The target is the TipAS antibiotic-recognition domain-containing protein from Lachnospiraceae.

Target sequence: MKNGKKHYIKTVSSEEMQKGYAKVVEWYGGKEQFLSVANNPISKEAAESYNQQFDNLLYKLAAKKVCSPDSSEVRELVSEYGFLMKQLSQIKKEHGLMVAQAQYYRNEKIKPMIDEKYGNGTAEFFAQAFEAFYKDK

Starting nanobody, numbered sequentially along the chain: QVQLVESGGGLVRPGGSLRLSCAASGSISRFEGMGWYRQAPGKQRELVARISIFFTTFYADSVKGRFTISRDNAKNAVYLQMNSLKPEDTAVYYCNADELGNLDLEYWGQGTQVTVSS

Structure prediction before any mutation:
Amino acid sequence: MKNGKKHYIKTVSSEEMQKGYAKVVEWYGGKEQFLSVANNPISKEAAESYNQQFDNLLYKLAAKKVCSPDSSEVRELVSEYGFLMKQLSQIKKEHGLMVAQAQYYRNEKIKPMIDEKYGNGTAEFFAQAFEAFYKDK
Amino acid sequence: QVQLVESGGGLVRPGGSLRLSCAASGSISRFEGMGWYRQAPGKQRELVARISIFFTTFYADSVKGRFTISRDNAKNAVYLQMNSLKPEDTAVYYCNADELGNLDLEYWGQGTQVTVSS
């Protein structure tokens, strides 16, 4: 690798690829469902609209961080987020994805970015809200 | 082997639009984050936009409201719609992706030139 620059082509171990693939297959409910979604993507315009809707929901959720992460108001926002996630990703089982997202908000590289965007303490609040909603499912 | 393949760069007048695309080829790996960096001559490379596998977006202040990032998780693809382009947006734009489960393992595209000029 020259002068610290990242290489255009990178080899990933078979084990790493298998772990990543297994996670995604689980979220889609199987390899056939995953491939079906890949062959029938949503439109560019729809994807852009969904991305804006996610951003709006996360701002609304951030505004509720004075509430319990298990409050009815917070649960309603998380439920709407999960519904949109299923629609955008065309996944069958959003539970695993949403639980993984809670862990994502606690990642040391991600948490500061979320808190800068949505306000201090917001990443942890998001994680708690998603865990509270999906722990029963 | 993971390759990031970019397209959509070019020459455009101020106020114009371009759409960048980047997709992984030769691999079925899944990325946690995907996005775009840019580097103008004599400047440091800067983040332009990033989107997580969970569709959380991040934008540089200089592009907010003008650029829109989106992704298709099933295809390992990321897109950047660039509207209201300015001469200051002139740079080489690089696709970047992070490995799912290991954010320190990054992949970069070779870059695509965007030039905004009268």

Nothing here is measured at the bench: all structures and effects on binding are computed predictions.

The first step, G101F, puts an aromatic ring on a glycine in the nanobody's CDR3. The starting design has no reliable pose, so none of its residues has an assignable partner. The mutation is predicted to be tolerated, with no real change, but the pose stays uncertain and the start remains the current lead.

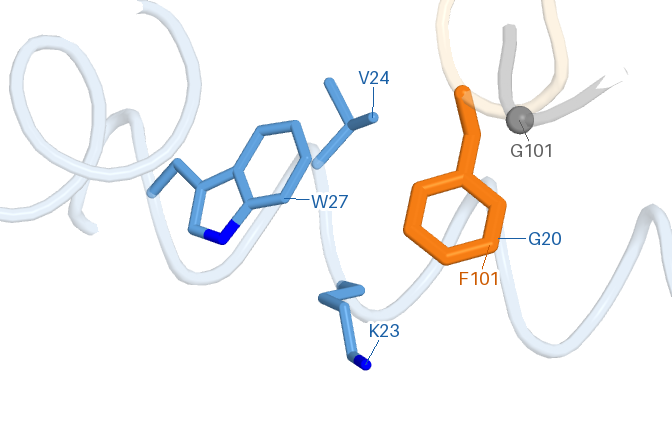
G101F near target Gly20, Lys23, Val24 and Trp27, with the old side chain gray, the new one orange and target residues blue. Each close-up shows one of several predicted models, with close polar atoms joined by dashes; some don't hold up in repeat predictions, and the text doesn't count them.

R50D reverses the charge of a CDR2 arginine whose partners are unknown. This is predicted to be damaging, and no dependable pose emerges to explain why.

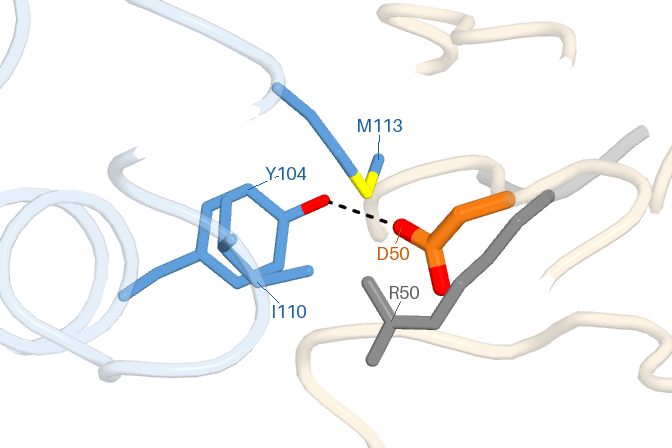
R50D beside target Tyr104, Ile110 and Met113.

T56F+L100N trades a CDR2 hydroxyl for a ring and a CDR3 leucine for a polar amide. The pair is predicted to be damaging. With the nanobody still unplaced, neither mutation can be singled out.

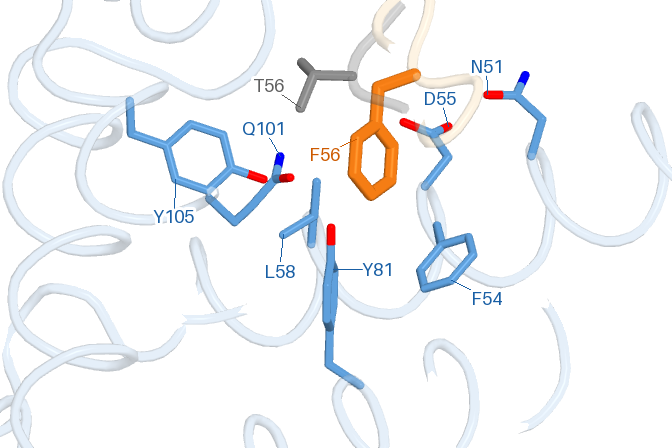
T56F among target Asn51, Phe54, Leu58, Tyr81 and Tyr105.

F58Y+Y107K adds a hydroxyl to a CDR2 phenylalanine and replaces a CDR3 tyrosine with lysine. The predicted effect is damaging, and the binding geometry remains unresolved.

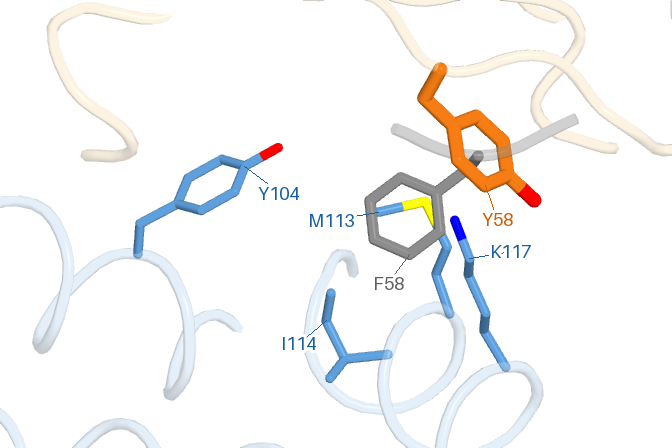
F58Y with target Tyr104, Met113, Ile114 and Lys117.

Y107R changes that same tyrosine alone. It too is predicted to be damaging. There are no trustworthy contacts, but both steps fit the idea that a flexible cation is a poor substitute for this ring.

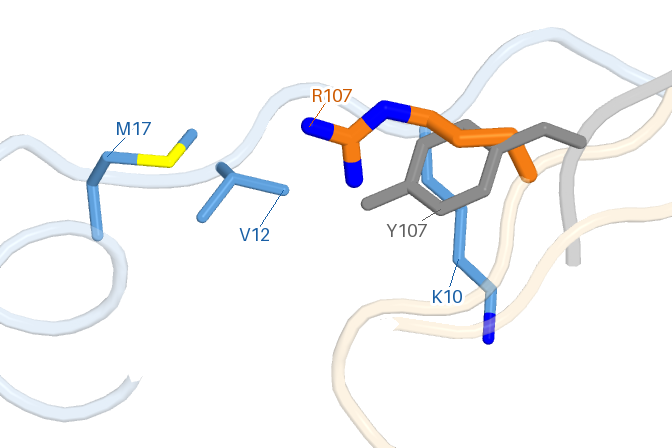
Y107R near target Lys10, Val12 and Met17.

D104F exchanges a CDR3 carboxylate for a hydrophobic ring. The prediction is again damaging, with no settled pose to supply a reason.

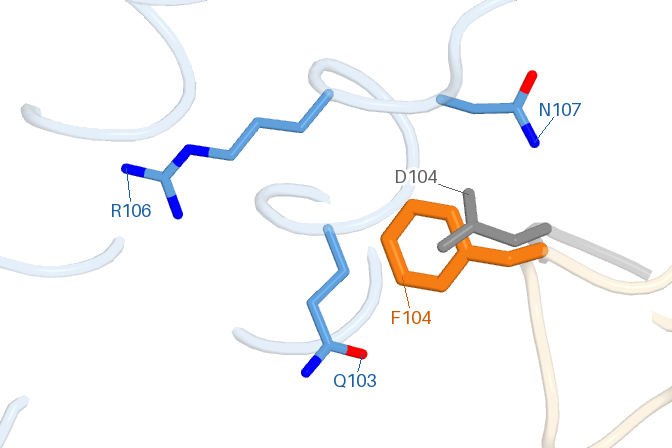
D104F near target Gln103, Arg106 and Asn107, with the old binder overlaid on the new pose.

S52N+F58V alters two CDR2 residues with no assigned contacts, enlarging one and shrinking the other. Together they are predicted to be tolerated, about level with the start. Contacts now appear: binder Asn52 rests against target Tyr104 and hydrogen-bonds to it, while binder Val58 meets target Met113. They bring no overall gain, so the start is still the current lead.

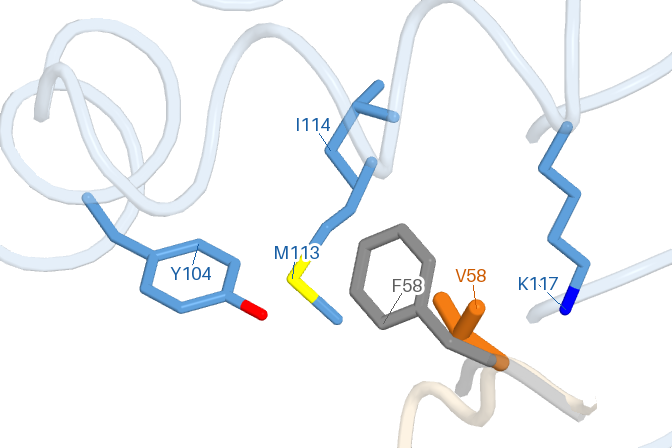
F58V beside target Tyr104, Met113, Ile114 and Lys117.

L103P places proline in CDR3, where the leucine has no defined partner. This is predicted to be strongly advantageous, and the variant becomes the current lead. Binder Pro103 lies against target Tyr104 in a now well-defined pose. Proline restricts the backbone and sits well on aromatic faces, so it may both organize the loop and supply a fitting contact.

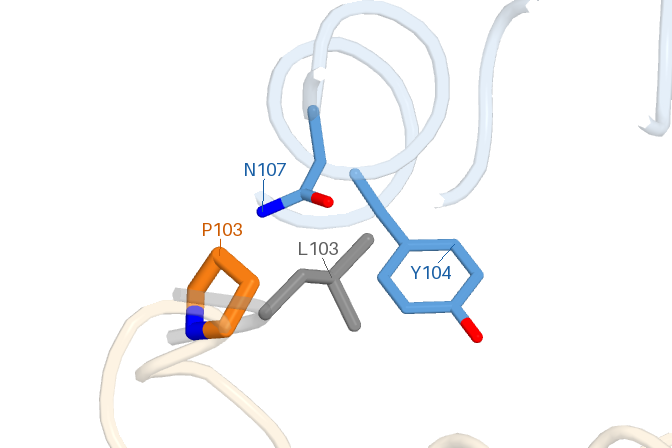
L103P with target Tyr104 and Asn107, the old binder overlaid on the new pose.

L105D puts a charge on a CDR3 residue that touches target Val12. The mutation is predicted to be severely damaging, and the pose becomes uncertain again. A carboxylate is costly to strip of water, which probably makes it a poor partner for valine.

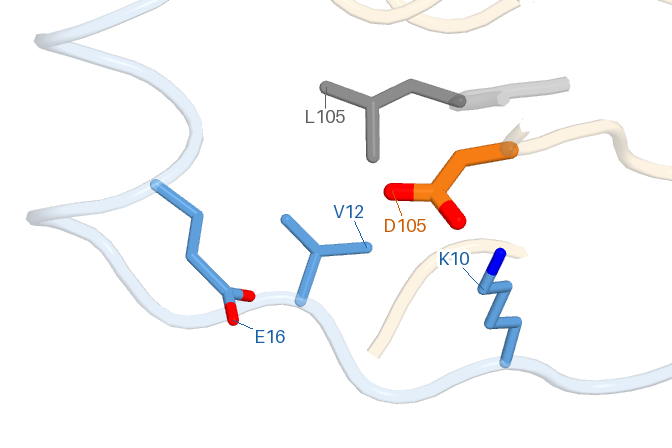
L105D near target Lys10, Val12 and Glu16.

F54I+L105D combines that mutation with one in CDR2, where binder Phe54 nestles among the target's Phe54, Met85, Leu88, Leu97 and Gln101. The combination is predicted to be severely damaging. In a shifted pose, binder Ile54 contacts target Phe54, Tyr81, Met85 and Leu88, while binder Asp105 only grazes target Lys10. Since L105D does great harm alone, this result says little about isoleucine.

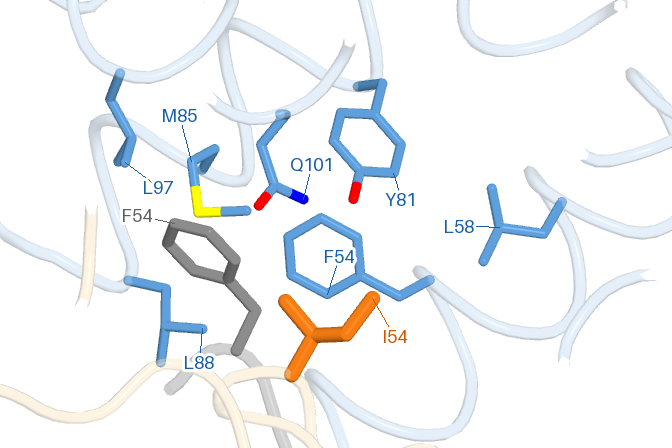
F54I among target Phe54, Tyr81, Met85, Leu88, Leu97 and Gln101.

S29F+F54I pairs the same CDR2 mutation with a change to a CDR1 serine that has no stable target contact. This step is predicted to be advantageous, and both mutations join L103P in the current lead. Binder Phe29 leans on target Lys10. Binder Ile54 makes a backbone hydrogen bond to target Tyr81 and packs among Tyr81, Met85, Leu97, Met98, Gln101 and Phe130. The pose also moves: binder Val2 pairs its backbone with that of target Lys10, while binder Phe55 leaves target Ala47 and Asn51. The branched side chain may suit this largely hydrophobic pocket, and the new ring adds contact surface, but their contributions cannot be separated.

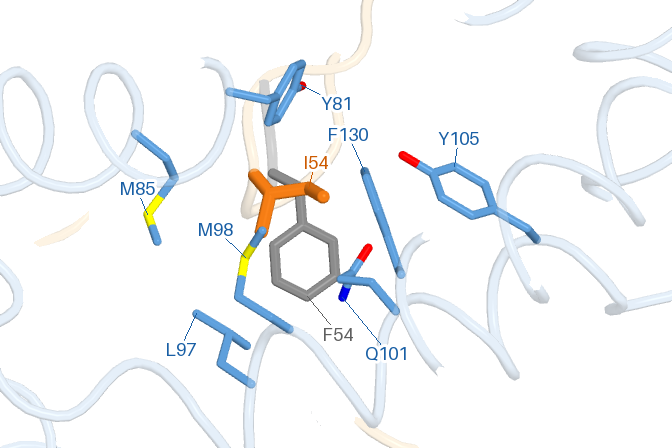
F54I among target Tyr81, Met85, Leu97, Met98, Gln101 and Phe130, with the old binder overlaid on the new pose.

Y107N shortens the CDR3 tyrosine, which now lies against target Tyr8 and Lys10 and hydrogen-bonds to the latter. The change is predicted to be highly damaging, leaving no reliable pose. Asparagine can form hydrogen bonds but, like lysine and arginine earlier, lacks the aromatic face that seems to matter here.

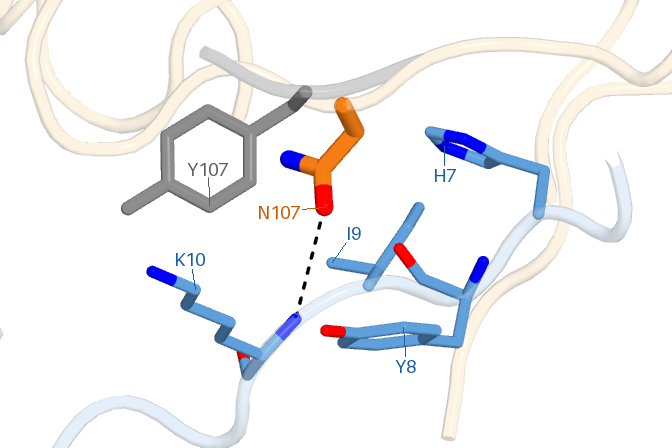
Y107N beside target His7, Tyr8, Ile9 and Lys10.

E106D removes one methylene from a CDR3 glutamate that touches target Lys2 and forms a salt bridge with target Lys109. Its predicted effect is severely damaging. The salt bridge survives, but the Lys2 contact goes, the pose shifts, and binder Ile53 loses target Trp27 and Leu97. Holding the bridge with a shorter side chain may pull the nanobody away from good packing elsewhere.

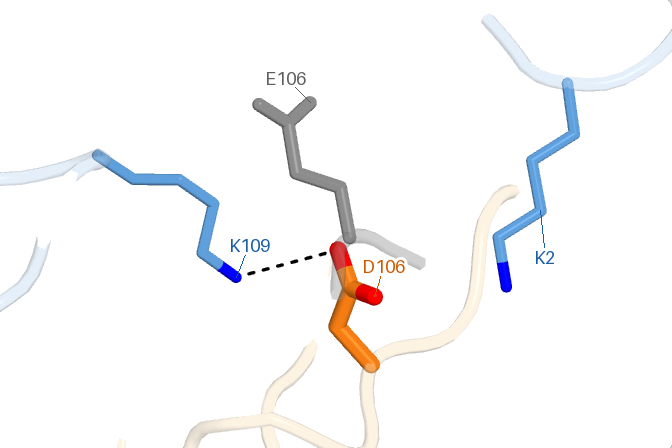
E106D with target Lys2 and Lys109.

S52T adds a methyl group to the CDR2 serine resting on target Tyr104. It is predicted to be advantageous and is carried into the current lead. Binder Thr52 keeps that contact and gains both packing and a hydrogen bond with target Gln101, although binder Val2 loses target Val12. The branch plausibly fills a little space while orienting the hydroxyl.

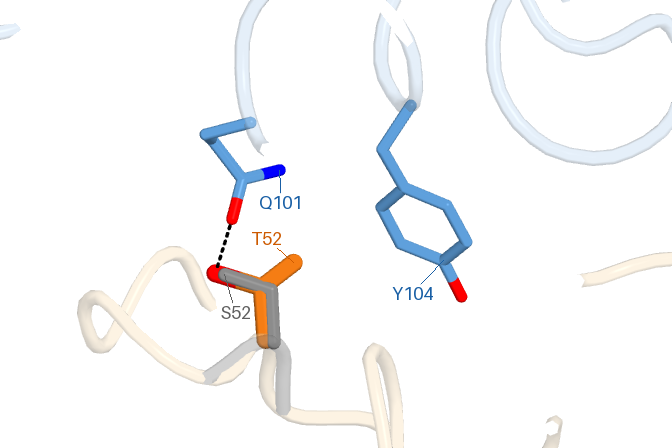
S52T with target Gln101 and Tyr104.

I53L moves the branch point of a CDR2 side chain that contacts target Trp27 and Leu97. This is predicted to be highly damaging. Binder Leu53 instead meets target Tyr28, Phe34 and Ala38, and in the altered pose binder Ile28 loses target Gly20 and Tyr21. The two isomers are similarly hydrophobic, so shape is the likely cause.

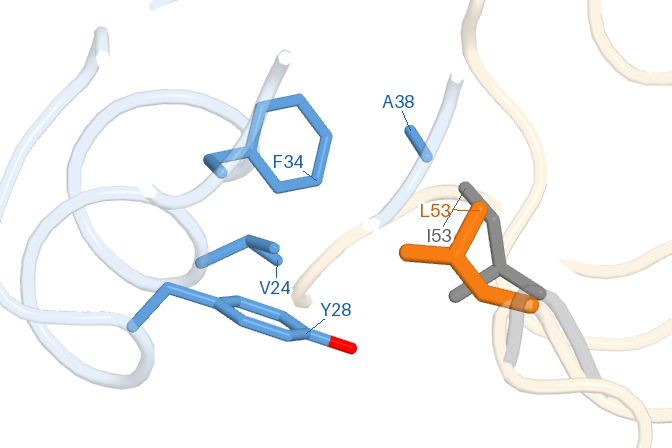
I53L near target Val24, Tyr28, Phe34 and Ala38, with the old binder overlaid on the new pose.

R30I replaces a CDR1 arginine that lies against target Trp27. The substitution is predicted to be severely damaging. Binder Ile30 touches target Tyr28 and Phe34 instead, and the pose shifts, separating binder Ile28 from target Gly20 and binder Thr52 from target Tyr104. Arginine's reach and flat, cationic tip may suit tryptophan in a way that a short hydrocarbon cannot.

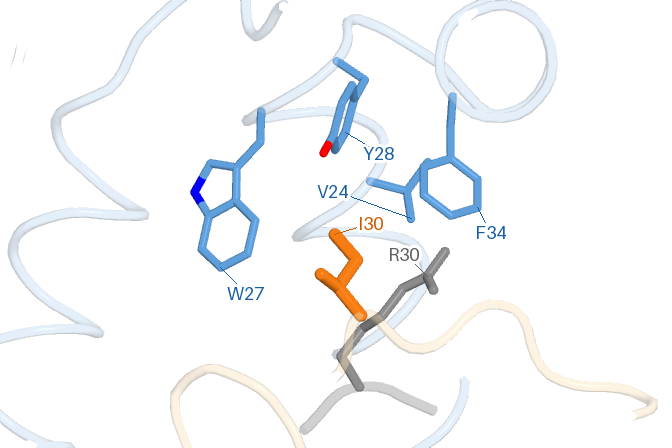
R30I near target Val24, Trp27, Tyr28 and Phe34.

The best design overall is S29F+S52T+F54I+L103P, which has a confidently modelled interface and is predicted to bind far better than the start.

Final sequence: QVQLVESGGGLVRPGGSLRLSCAASGSIFRFEGMGWYRQAPGKQRELVARITIIFTTFYADSVKGRFTISRDNAKNAVYLQMNSLKPEDTAVYYCNADELGNPDLEYWGQGTQVTVSS

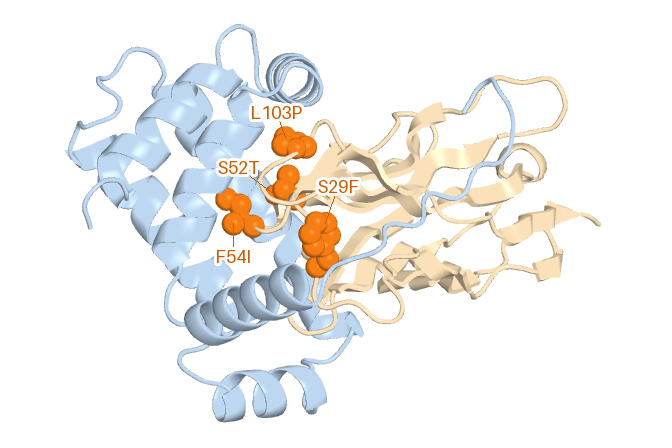
The whole final complex, with the target pale blue, the binder pale orange and side chains that differ from the start as orange spheres.

The predictions favor a CDR2 shaped closely to the target's helices. That means threonine at binder position 52 for target Gln101 and Tyr104, isoleucine at 53 for target Trp27 and Leu97, and a hydrophobic residue at 54 for the target pocket around Tyr81, Met85 and Phe130. Isoleucine serves there in company with binder Phe29. Binder Phe55, never varied, extends the packing to target Phe54, Met85 and Leu88.

In CDR3, they favor proline at 103 against target Tyr104, leucine over aspartate at 105, glutamate's full reach at 106 toward target Lys109, and tyrosine at 107 against target Lys10. In CDR1, they favor arginine at 30 on target Trp27. They argue against a negative charge at binder positions 50 or 105, against removing the ring at 107, and against assuming that similar side chains are interchangeable: one lost methylene or one moved branch can rearrange the modelled interface.